The target is a TIGR03086 family protein from Actinomycetes.

Target sequence: MFDLTPAAARLADVVRAVGDSDLEAPTPCPDYTVGDLLDHVNGLAVAFTMAAGKTPLEGTASGDASRLPDDFRESIPARLDELARAWRAHEAWEGMTRAGGVDLSGEVAAAVALDEIVLHGWDLAKATGQPFEVEEGLLQVVHGFVSSIGSDDRDGSLFGAAVEVGSNAPLFDRVLGLSGRNPRWGLG

Starting minibinder: MSSGEYTKQEKKFLRFFRFVLNNLGNREKIKKVLEKLSDEELKFFKGFMGKDQFEFIKEILKE

Every structure and outcome here is a computed prediction about the interface, not a measurement.

## Design 1: K12Y and R15L

Q: What do K12Y and R15L do in the binder's first helix?

A: Predicted affinity falls. Both new side chains still rest on the target's F159, but position 12 loses its salt bridge to target D155, and position 15 its hydrogen bond to the target's I149 backbone. Either mutation could be responsible.

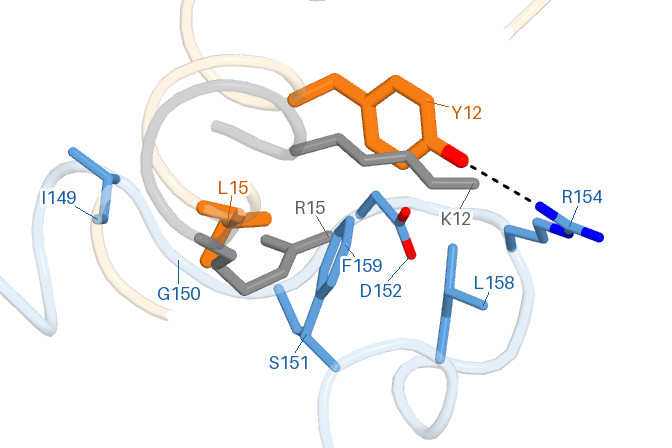
K12Y and R15L, with old side chains in gray, new ones in orange, and target residues including I149 and F159 in blue. The close-ups each come from a single predicted structure, whose polar contacts are dashed; only those that persist from model to model count as bonds in the text.

## Design 2: K29H

Q: How does K29H fare in the binder's second helix?

A: It underperforms the starting design in silico. Lysine forms a salt bridge with the target's D31, while histidine only grazes target G160. Shorter and mostly uncharged, it is probably a poorer partner for the aspartate.

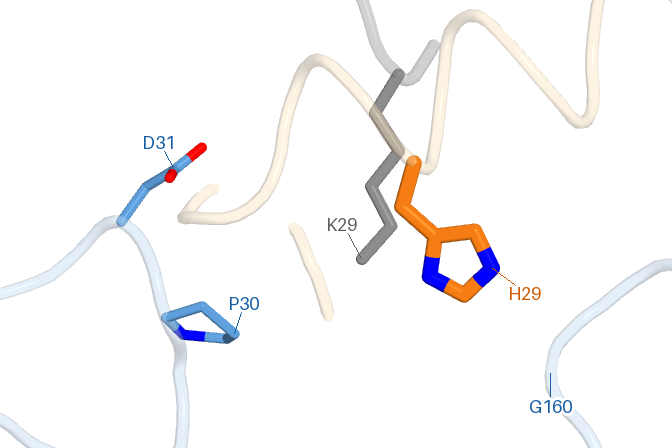
K29H near target P30, D31 and G160.

## Design 3: F17I

Q: What happens when F17I replaces a ring in the binder's first helix?

A: The result is a predicted loss. Phenylalanine lies against the target's G100, V102 and V112, whereas isoleucine reaches only V102. Both are hydrophobic, so the ring's size and shape seem to matter.

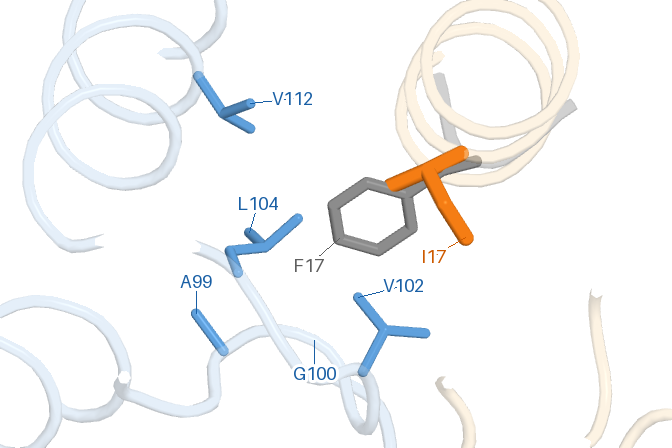
F17I among target G100, V102 and V112.

## Design 4: Y6F and G50S

Q: What comes of two binder loop mutations, Y6F and G50S?

A: Predicted affinity rises, and this design becomes the running best. Without the hydroxyl, F6 gives up the target's S148 but stays on V108 and I149, natural partners for a nonpolar ring. S50 keeps glycine's backbone hydrogen bond to target G101 and adds packing against it and R98. Elsewhere, the binder's R15 gains a salt bridge to target D155. Neither mutation is tested alone, so the credit cannot be divided.

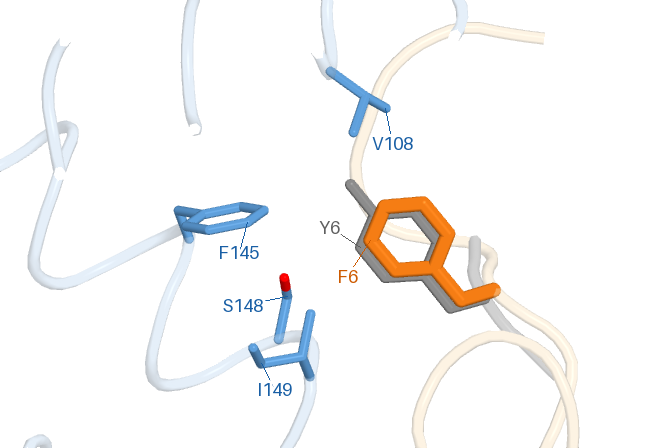
Y6F beside target V108, S148 and I149.

## Design 5: L14I and N22F

Q: How does the binder's first helix respond to L14I and N22F?

A: Predicted affinity falls sharply. I14 keeps the target's I149 and adds F145. F22 trades a hydrogen bond to target R181 for packing against E116, L119, H120 and R181. A bulky ring may sit badly among these mostly polar residues, though isoleucine, less suited to helices than leucine, may also contribute.

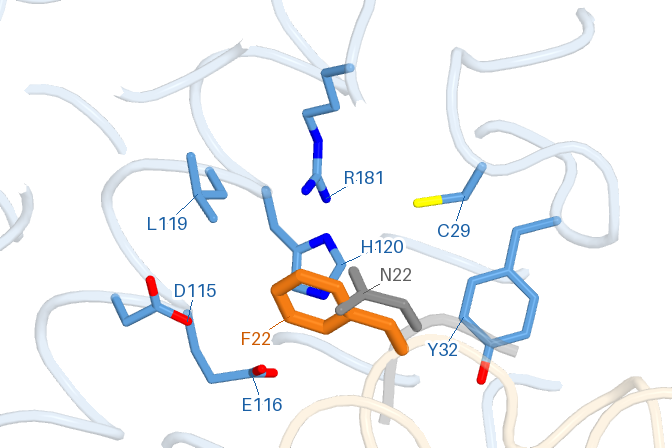
N22F among target E116, L119, H120 and R181.

## Design 6: K12R and L21I

Q: What about K12R with L21I, in the same helix?

A: The pair underperforms the running best in silico. R12 stays on the target's F159 and exchanges contact with D155 for a salt bridge to D153. I21 still touches target E116 but loses leucine's contact with H40 and backbone hydrogen bond to Y32. Branching close to the backbone may spoil that fit, although the two mutations' effects are entangled.

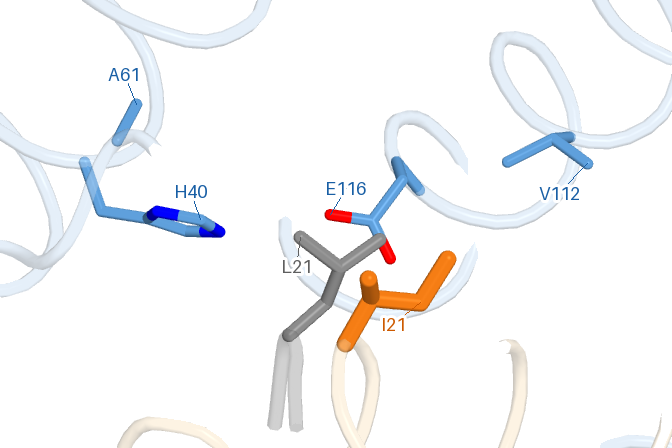
L21I near target H40 and E116.

## Design 7: K29R

Q: What does K29R, which keeps the positive charge, do in the binder's second helix?

A: Predicted affinity holds about steady, and lysine stays. In the running best, K29 now only brushes the target's D31, and arginine is similarly marginal against F159 and G160. There seems to be little contact at stake.

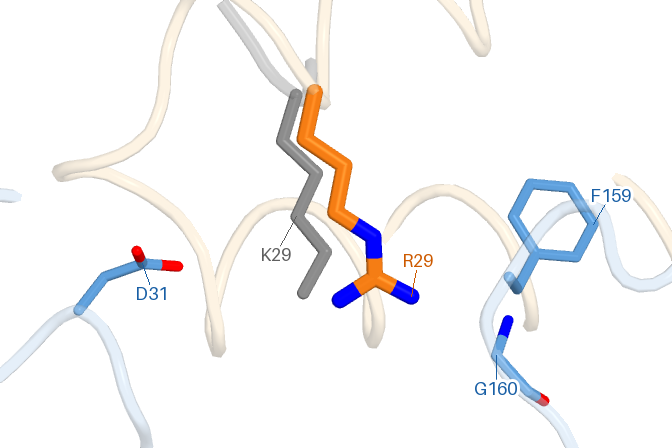
K29R with target D31, F159 and G160.

## Design 8: L24F and D52E

Q: How do L24F, in a binder loop, and D52E, in its fourth helix, perform together?

A: They roughly tie with the running best in silico and are not kept. Leucine touches the target's Y32, A61 and S62, while phenylalanine shifts to T60 and S62, losing a backbone hydrogen bond to Y32. D52 rests against target E58, and E52 puts a like charge near it. These changes may be minor or may cancel out.

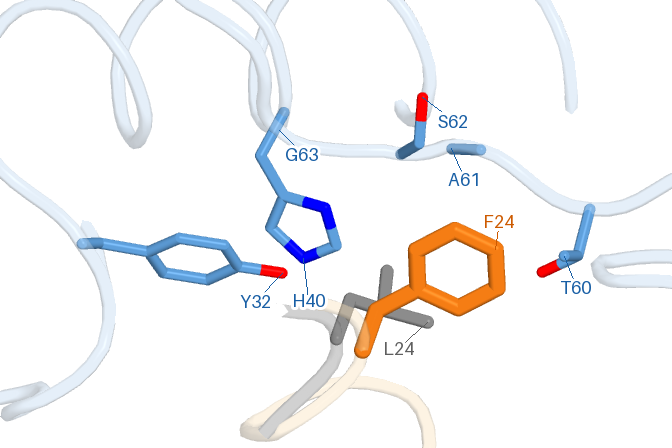
L24F near target Y32, T60, A61 and S62.

## Design 9: K12R

Q: What does the binder's K12R do by itself?

A: It brings a predicted loss. Lysine lies against the target's D155 and F159. Arginine leaves both, forming a salt bridge with target D152 but also approaching the positive R154. Repulsion or lost packing could hurt here, though arginine sits differently in design 6, so no single explanation is secure.

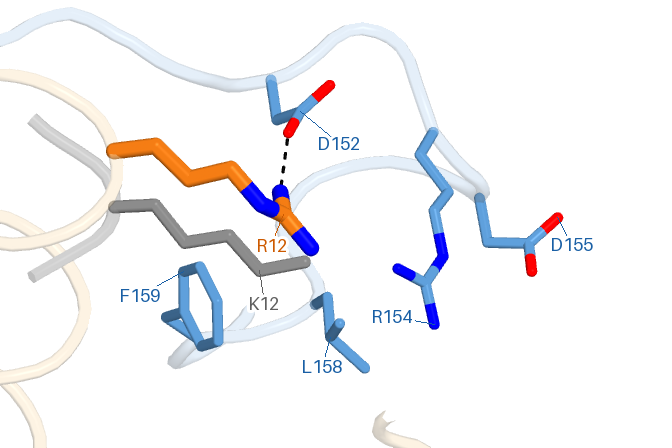
K12R among target D152, R154, D155 and F159.

## Design 10: R15K

Q: And the opposite swap, R15K, one turn along the binder's helix?

A: There is no clear predicted change, so arginine remains. Lysine loses the hydrogen bond to the target's I149 backbone and the salt bridge to D155, yet still lies along I149 and F159. Those polar bonds appear dispensable when a long, positive side chain preserves the packing.

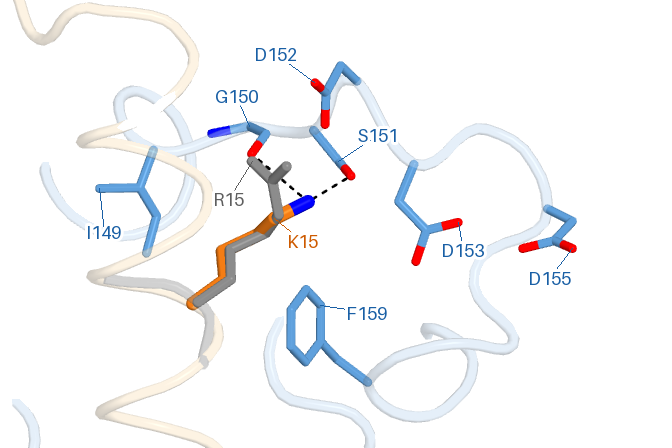
R15K beside target I149, D155 and F159.

## Design 11: R18Y

Q: What follows when R18Y puts a ring into the binder's first helix?

A: Predicted affinity falls. Arginine makes a salt bridge to the target's D115 and a hydrogen bond to S179. Tyrosine hydrogen-bonds to D115 and adds packing against it, V146 and I149, but this apparently cannot replace arginine's charged and polar pairings.

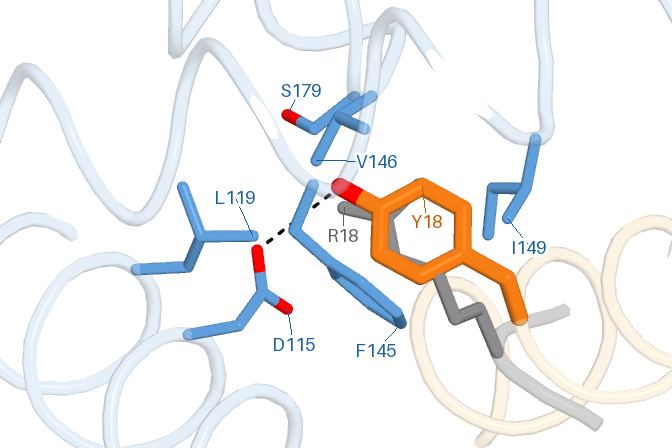
R18Y with target D115, V146, I149 and S179.

## Design 12: M49N

Q: How does the binder loop mutation M49N fare?

A: It produces a large predicted loss. Methionine only skims the target's G101, and the mutant cannot be placed reliably, so contacts do not explain the result. One possibility is that methionine supports the binder's own fold.

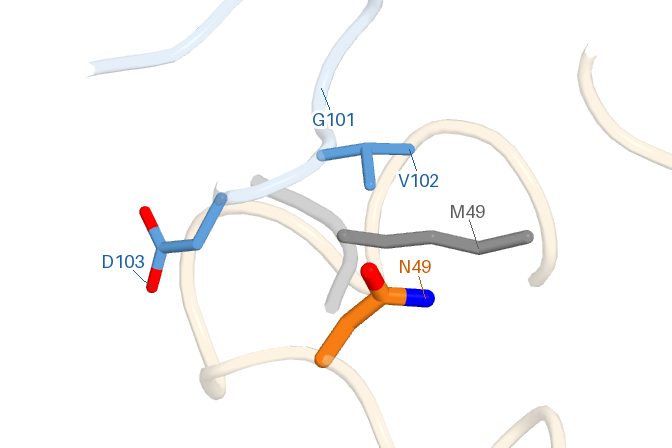
M49N near target G101, V102 and D103.

## Design 13: F48Y

Q: What is the effect of adding a hydroxyl with F48Y, in the binder's third helix?

A: Predicted affinity is essentially unchanged, and phenylalanine stays. Both residues make a backbone-to-backbone hydrogen bond with the target's D103, which probably explains why the hydroxyl matters so little.

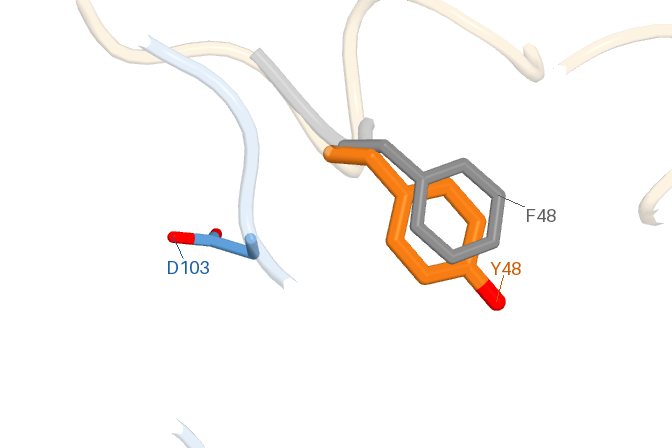
F48Y beside target D103.

## Design 14: Q53N

Q: What happens when Q53N shortens a side chain in the binder's fourth helix?

A: The design underperforms in silico. Glutamine spans the target's T60 and G101. Asparagine stays on G101 and gains a hydrogen bond to its backbone, but no longer touches T60. Reach may be worth more than the added bond.

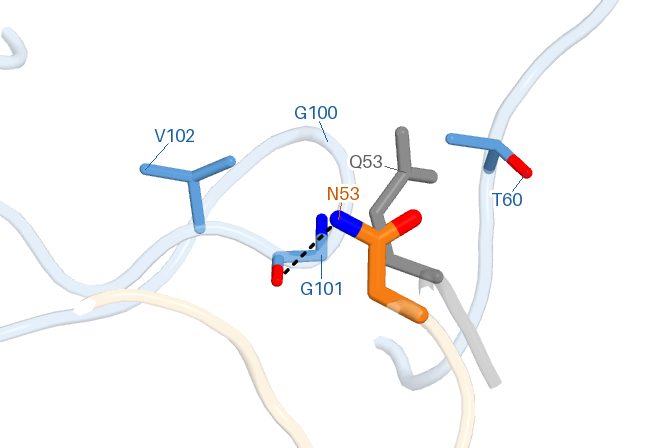
Q53N with target T60 and G101.

## Design 15: F19L

Q: How does F19L play out in the binder's first helix?

A: Predicted affinity falls steeply. F19 sits against the target's F159, which leucine hardly reaches. Hydrogen bonds from binder N22 to target R181 and from binder N26 to target D31 also disappear. The aromatic pairing may help seat this whole stretch.

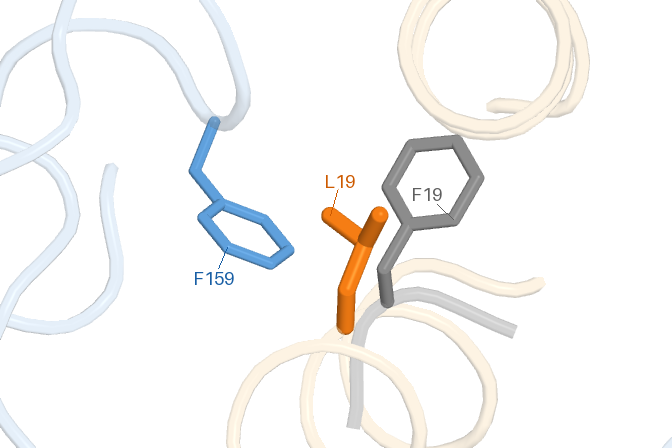
F19L next to target F159.

## Design 16: N22D

Q: What does N22D do by adding a negative charge to the binder's first helix?

A: It outperforms the running best in silico and is kept. The hydrogen bond to the target's R181 becomes a salt bridge, and D22 also touches target C29. Aspartate is about the size of asparagine, and its attraction to R181 seems to outweigh repulsion from nearby target E116. The predicted gain comes even though binder K12 and R15 lose contact with target D155.

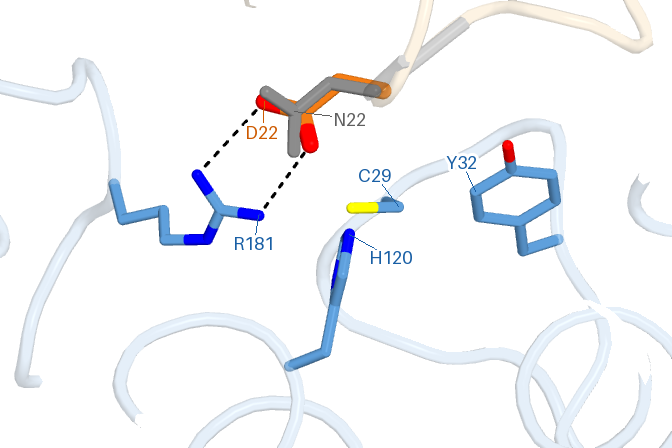
N22D near target C29 and R181.

## What this target wants

The best design carries Y6F, G50S and N22D. It far outperforms the start in silico, and its interface is confidently predicted.

Final sequence: MSSGEFTKQEKKFLRFFRFVLDNLGNREKIKKVLEKLSDEELKFFKGFMSKDQFEFIKEILKE

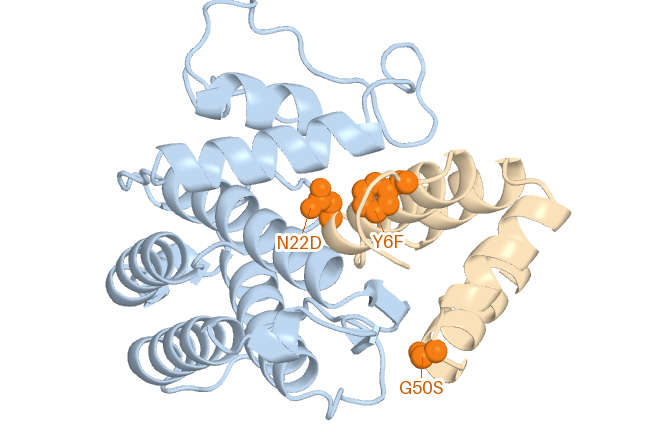
The final complex, with the target in pale blue, the binder in pale orange, and the Y6F, G50S and N22D side chains as orange spheres.

The predictions favor an interface carried by the binder's first helix. It needs aromatic rings at F17, against target G100 and V102, and especially at F19, against target F159. It also needs complementary charges, with R18 facing target D115 and the compact D22 facing target R181. Lysine is the best residue tried at binder position 12, while position 15 accepts lysine or arginine. L14 and L21 look worth keeping, though each is changed only alongside another mutation.

Beyond that helix, the predictions favor the binder's F6 and S50 as a pair, glutamine's reach at 53, and methionine at 49 despite its slight contact. They argue against smaller aliphatic residues at 17 and 19, tyrosine at 18, histidine at 29, asparagine at 49 or 53, and probably a bulky ring at 22. Extra contacts alone bring no dependable predicted gain: a side chain should match the shape and charge of the patch it faces.